# Reading a Predicted Interface: A Minibinder on a DUF3846 Domain Protein

The target was a DUF3846 domain-containing protein from Oscillospiraceae, possibly shown here as a single domain: MSQWKITKLVLSLRRENKRPGETASIHQTYKEAEITPALLEDMRSLLLQGKITRVEIDNETEYIGMSIFIEGQKSQIGIVDEMNEVVYYYSNGSQSQKPVDIGSSTFEEWMICNQPETMLSILSKFIESGERLDTVLWESEEV

The binder was a 78-residue minibinder, and the rounds began from this parent sequence: MRRLFRRLAERLEKLFDKLEEDEDEKEDIDPEERKRIERYMASFNSFEDSETSLFTYFFFLFEFIRFLKRLLKELKKQ

Every structure and every binding outcome below was computed from models; none was measured at the bench.

## The site

The binder lay mostly across target strands. Part of that surface was greasy, with Ile64, Val80, Val87 and Tyr89 of the target, and part was acidic, with target residues Glu56, Asp58, Glu82, Glu85, Glu108 and Glu141. A further edge ran from target Pro99 to Phe107.

Three binder helices met this surface. Helix 1 brought Arg3 and Arg7 to target Glu85. Helix 3 placed Arg36 and Arg39 along the Pro99 to Thr106 edge. Helix 4 carried most of the aromatic side chains, including Phe55, Phe58, Phe59 and Phe62, with Glu63 and Arg66 further along.

## The start of helix 4

The first round combined R2S + R39H + F55A. In silico, the trio was predicted to lower affinity for the target. In the parent sequence, Phe55 sat against target Asp58, Ile64, Gly65 and Val80, Arg39 rested on target Ser104, and Arg2 had no lasting contact. The new complex was not modelled confidently, so its contacts could not be read, and the loss could not be assigned to one mutation. The parent sequence stayed unchanged.

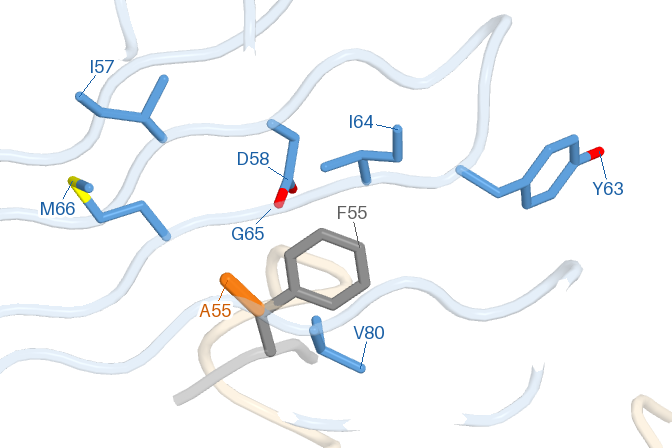
Close-up of F55A, with the old side chain in gray, the new one in orange and target residues in blue, including Asp58, Ile64, Gly65 and Val80. The close-ups each come from a single predicted structure, whose polar contacts are dashed; a bond that most other predictions lack is treated as absent in the text.

The next round made F55A alone. The model rendered the binder less sticky toward the target, again as a prediction. Phe55 had been filling a patch formed by target Asp58, Ile64, Gly65 and Val80. Alanine is much smaller, so lost aromatic bulk probably explains the result, although the new pose was again uncertain. F55A was not carried forward.

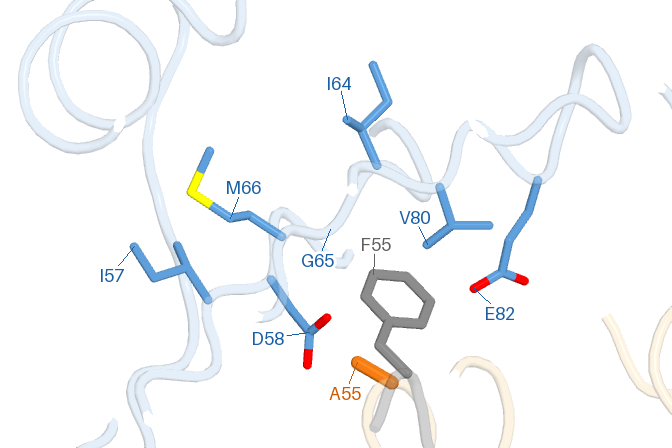
Close-up of F55A, with target residues including Asp58, Ile64, Val80 and Glu82.

## The inner side of helix 4

F64Y came next, in the middle of helix 4. Following this mutation, the modelled complex showed about the same predicted binding. Neither Phe64 nor Tyr64 had a steady contact with the target, which is consistent with the small effect. The parent sequence was kept.

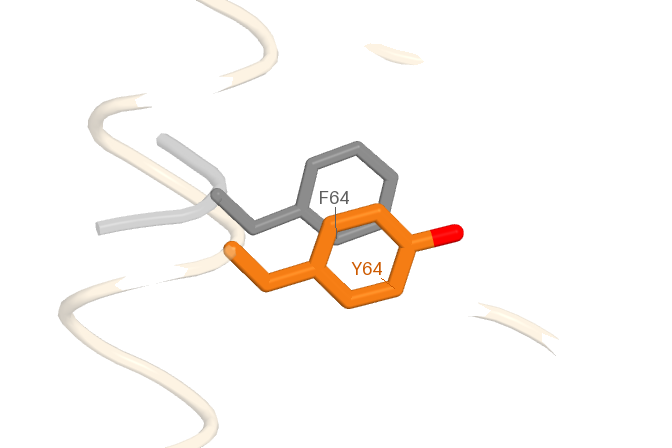
Close-up of F64Y, where no target residue is close enough to be drawn.

The same mutation then returned in company, as L54D + F64Y + F67I. For the binder in complex with the target, this variant was predicted to be an affinity-reducing change. None of the three original side chains had touched the target steadily, and the new pose was not reliable. The contacts therefore do not explain the loss, nor do they show which mutation caused it. The parent sequence remained in place.

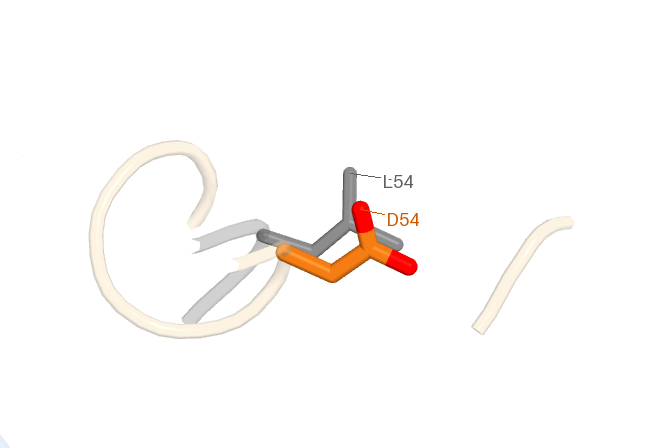
Close-up of L54D, where no target residue is close enough to be drawn.

## The loop-to-helix junction

S53K + F55E + T56H changed three neighbors where the loop enters helix 4. Once they were introduced, the binder became, by prediction, a weaker one. In the parent, Ser53 lay against target Glu56, Thr56 touched target Arg54 and Glu56 and hydrogen-bonded to Glu56, and Phe55 filled its usual patch. Losing the aromatic ring at 55 may have contributed, but the three changes came together and the new contacts were unclear. None was kept.

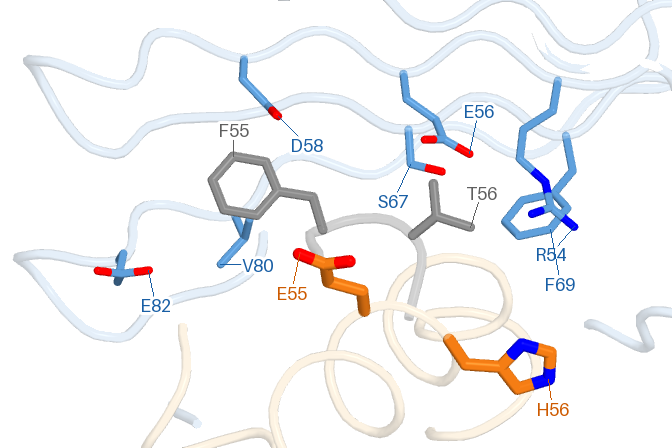
Close-up of F55E and T56H, laid onto the earlier design's pose, with target residues including Arg54, Glu56, Asp58 and Val80.

## Helix 4 beside Phe107

E63V replaced an acidic side chain with a smaller, nonpolar one. The mutation was predicted to be favorable for binding, by a large margin. Glu63 had packed against target Phe107 and Met111; Val63 kept the contact with Phe107. A nonpolar side chain probably suits that aromatic neighbor better than a charged one. Elsewhere, binder Tyr40 gained packing on target Thr106, while Phe58 and Phe59 gave up some contacts. E63V entered the parent sequence.

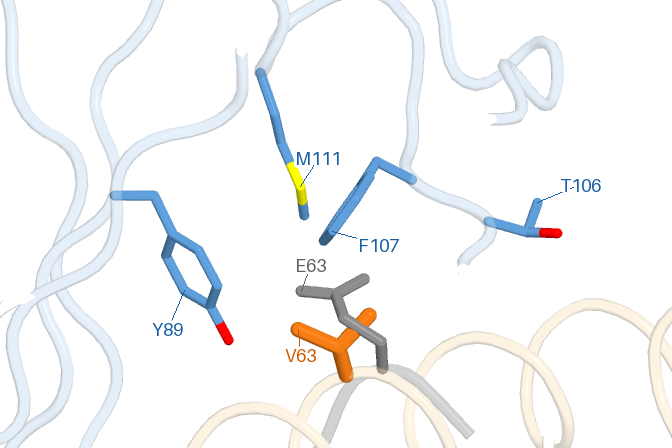
Close-up of E63V, with target residues Tyr89, Thr106, Phe107 and Met111.

T56R was then made on that new parent. In silico, it was predicted to lower affinity for the target greatly. Thr56 had packed on target Glu56 and Ser67 and hydrogen-bonded to both. Arginine could in principle attract the acidic Glu56, so charge alone does not account for the loss. Its much greater size may have been hard to accommodate, but the pose was too uncertain to confirm this. Thr56 stayed.

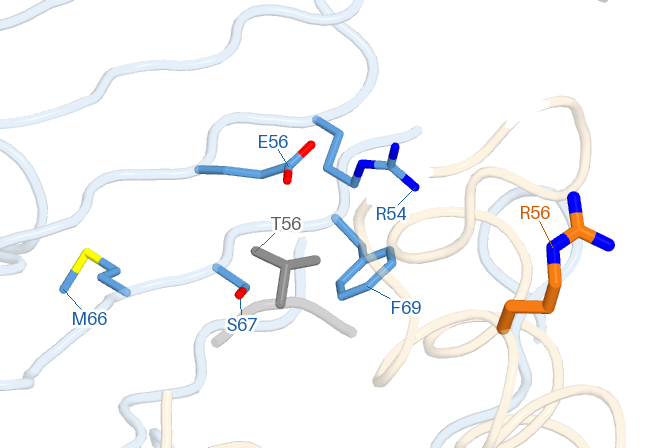
Close-up of T56R, laid onto the earlier design's pose, with target residues including Arg54, Glu56, Ser67 and Phe69.

## Helix 3 and the Asp101 edge

E32D shortened an acidic side chain near the start of helix 3. The model rendered the binder stickier toward the target, a plain predicted gain. Neither Glu32 nor Asp32 touched the target steadily. Binder Arg11 gained a hydrogen bond to the backbone of target Val143, while Leu4 and Leu8 lost packing there and Thr56 lost its bond to Glu56. This mixed exchange does not explain the gain. E32D joined E63V in the parent sequence.

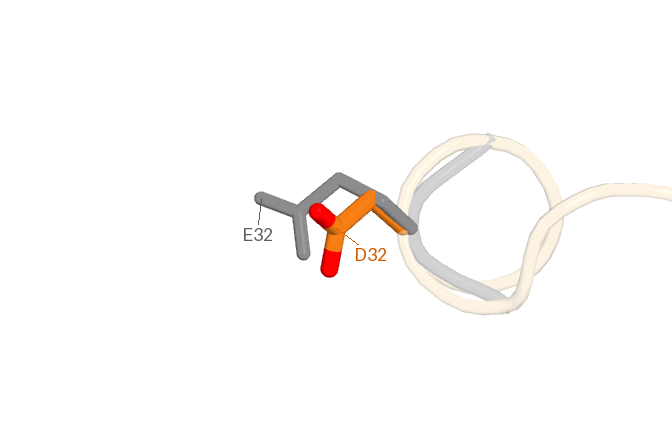
Close-up of E32D, where no target residue is close enough to be drawn.

K35R + R39H + L68F followed. After these mutations, the modelled complex showed severely impaired predicted binding. By now Arg39 formed a salt bridge with target Asp101 and packed on Ser104, whereas Lys35 and Leu68 had no steady target contact. Histidine is less dependably positive than arginine, so a weakened charge pairing is one possible reason. The new pose was not dependable and the mutations were not separated. The parent sequence did not change.

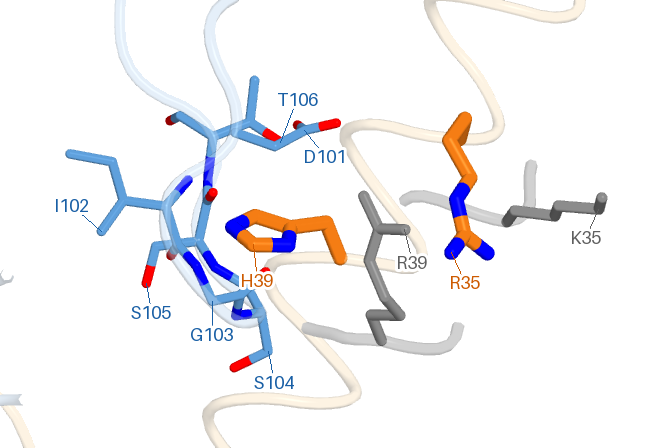
Close-up of R39H and K35R, laid onto the earlier design's pose, with target residues including Asp101, Gly103, Ser104 and Thr106.

## Across helices 3 and 4

Y40L + T52M + F55K spanned helix 3, the loop and helix 4. For the binder in complex with the target, the variant was predicted to be a strongly affinity-reducing change. Tyr40 had packed on target Ser105 and Thr106 and hydrogen-bonded to the backbone of Thr106; Leu40 held no steady contact. Met52 gained packing on target Arg54 and Phe69. Lys55 formed salt bridges with target Asp58 and Glu82 but lost the packing on Gly65 and Val80. New charge pairs evidently did not rescue the combination, though no single mutation can be blamed. All three were dropped.

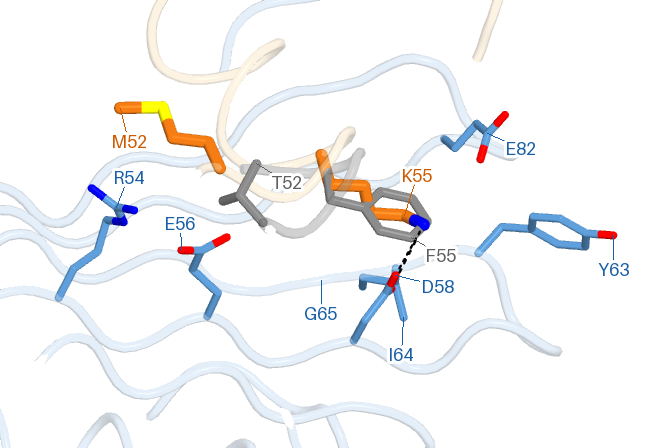
Close-up of F55K and T52M, with target residues including Arg54, Asp58, Ile64 and Glu82.

F62A tested a single position further along helix 4. Once it was introduced, the binder became a weaker one by prediction. Phe62 had packed on target Val87, Tyr89, Glu141 and Val143; Ala62 made only slight contact with three of these and none with Glu141. The smaller side chain probably left the greasy part of this patch poorly covered. Gains by binder Arg2 at target Tyr63 and Glu82 did not make up for it. Phe62 was retained.

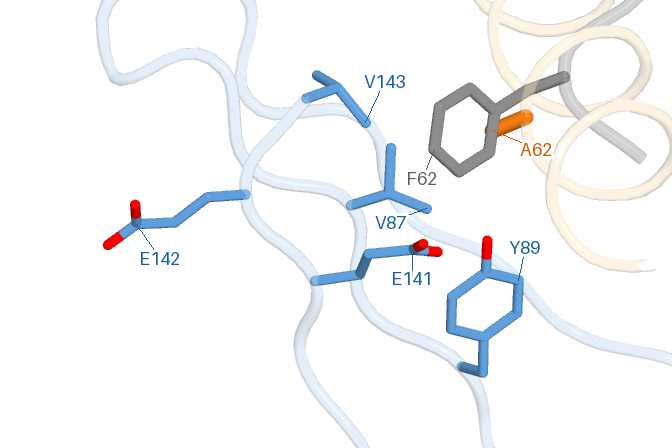
Close-up of F62A, with target residues Val87, Tyr89, Glu141, Glu142 and Val143.

R36M + F60N + F67Y came next. The combination was predicted to be highly unfavorable for binding. Arg36 had packed on target Pro99 and Thr106 and formed a salt bridge with Asp101; Met36 kept only Pro99. Asn60 touched its surroundings lightly where Phe60 had packed on target Phe69 and Ser105, and Tyr67 lost Phe67's contact with Thr106. Methionine carries no charge to pair with Asp101, which may have mattered, but the three effects remain tangled. The parent sequence stood.

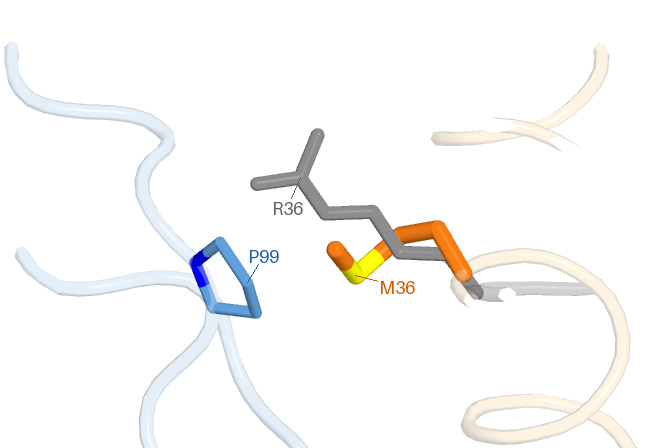
Close-up of R36M, with the old binder laid onto the new pose and target residue Pro99 drawn.

## Positions 59 and 60 over the strands

S50Y + F59N + F60Q altered one loop residue and two neighbors in helix 4. In silico, the set was predicted to raise affinity for the target, again a plain gain. Ser50 lost its packing on target His27, and Tyr50 found no steady partner. Phe59 had covered target Phe69, Gln76, Gly78, Val80, Val87 and Tyr89; Asn59 instead hydrogen-bonded to target Ser67 and Gln76. Gln60 made only light contacts. Polar asparagine may suit those polar partners, but the gain belongs to the set. All three mutations were carried forward.

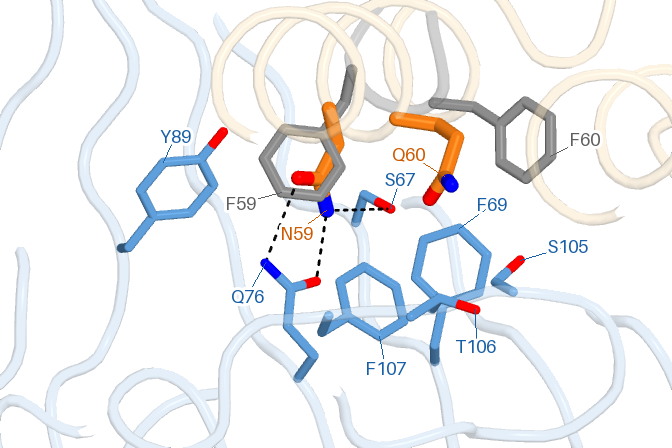
Close-up of F59N and F60Q, with target residues including Ser67, Gln76, Ser105 and Phe107.

F55A was then repeated on this parent. The model rendered the binder much less sticky toward the target, as a prediction. Phe55 now packed on seven target residues, among them Tyr63, Ile64, Val80 and Glu82, and its backbone hydrogen-bonded to Glu56. Ala55 reached only Gly65, Met66 and Val80. Lost aromatic bulk again offers a likely reason. Phe55 was kept.

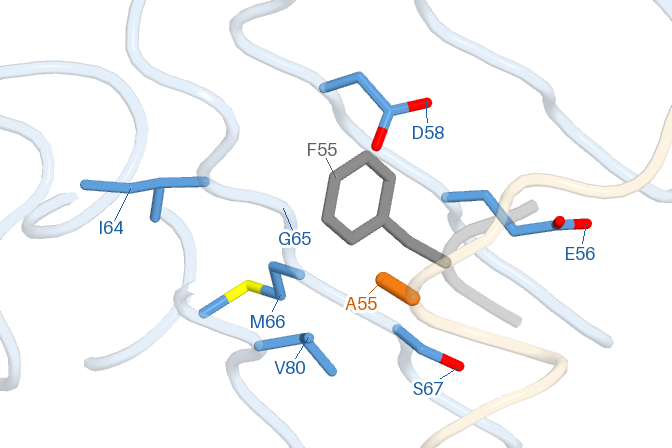
Close-up of F55A, with target residues including Glu56, Asp58, Ile64 and Val80.

Q60E changed the amide at position 60 to an acid. Following it, the modelled complex showed severely impaired predicted binding. Yet Glu60 gained contacts: it packed on target Ser105 and Phe107 and hydrogen-bonded to Ser105 and to the backbone of Thr106. The whole pose shifted, and binder Arg36 lost its packing on Pro99. Added negative charge on an already acidic site may have been costly, though the contacts do not prove it. Gln60 remained.

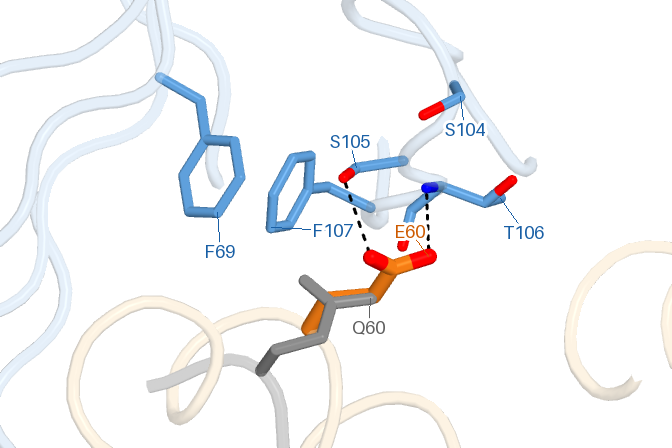
Close-up of Q60E, with target residues including Phe69, Ser105, Thr106 and Phe107.

## Back to position 64, then the polar anchors

F64Y was repeated on the current parent. For the binder in complex with the target, it was now predicted to be a strongly affinity-reducing change. Position 64 still had no steady target contact. Binder Met1 gained contacts with target Glu82, while Arg2 lost its salt bridge there and its packing on Tyr63. These shifts do not clearly explain why the same mutation had been nearly neutral earlier. Phe64 was kept.

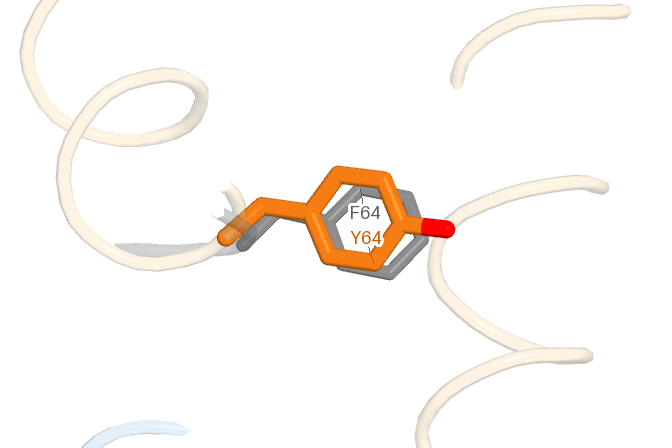
Close-up of F64Y, where no target residue is close enough to be drawn.

R7L + R39K + S46W altered helices 1 and 3. Once they were introduced, the binder became, by prediction, a far weaker one. Leu7 lost Arg7's salt bridge with target Glu85. Lys39 kept the salt bridge with Asp101 but lost the packing on Ser104 and the hydrogen bond to the backbone of Gly103. Trp46 lost both Ser46 hydrogen bonds, one to Ser104 and one made by the binder's backbone to Arg54. Several polar links disappeared together, a plausible reason for the loss, but their shares cannot be separated. The parent sequence was unchanged.

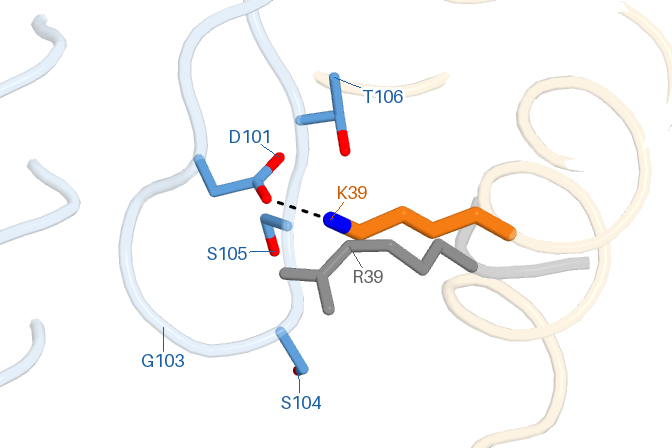
Close-up of R39K, with target residues including Asp101, Gly103, Ser104 and Thr106.

## The final design

The best design carried E32D, S50Y, F59N, F60Q and E63V, and was predicted to bind far better than the starting one: MRRLFRRLAERLEKLFDKLEEDEDEKEDIDPDERKRIERYMASFNSFEDYETSLFTYFNQLFVFIRFLKRLLKELKKQ

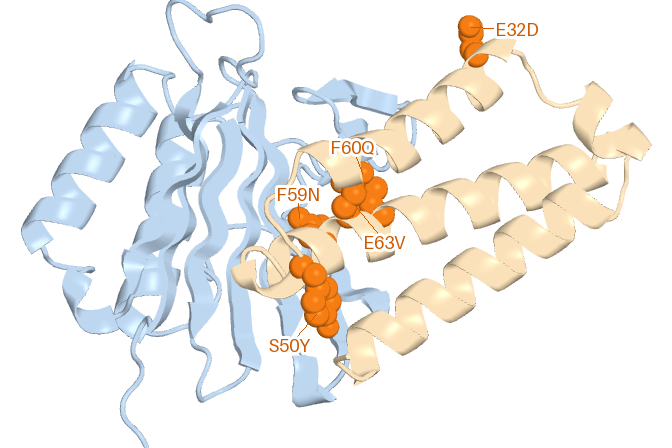
The whole final complex, with the target in pale blue, the binder in pale orange and the side chains that differ from the start as orange spheres.

## What this target wants from a binder

The predictions favor a large aromatic side chain at position 55, set against target Ile64, Gly65 and Val80. Alanine lost there on its own in two parent sequences, and glutamate and lysine lost in combinations. Phe62 appeared to play a similar role near target Val87 and Val143, although only alanine was tested.

At position 63, near target Phe107, the predictions favor nonpolar valine over glutamate. At position 60 they favor neutral glutamine over glutamate, even though the acid gained contacts. Asn59 is a reasonable choice beside target Ser67 and Gln76, but its benefit was never separated from those of S50Y and F60Q.

Around the acidic parts of the target, arginine looks sensible at position 7 facing Glu85 and at positions 36 and 39 near Asp101. Tyr40 and Ser46 add polar links along the same edge. Every test of these five positions came in a combination, so their individual importance remains uncertain. Thr56 is better supported: arginine there was predicted to be costly by itself, and histidine appeared in a losing set.

The predictions advise against trimming Phe55 or Phe62, adding an acid at position 60, or placing a bulky side chain at position 56. They also urge caution away from the contacts. E32D helped and F64Y went from nearly neutral to harmful, yet neither position touched the target steadily, so a contact list alone would have missed both.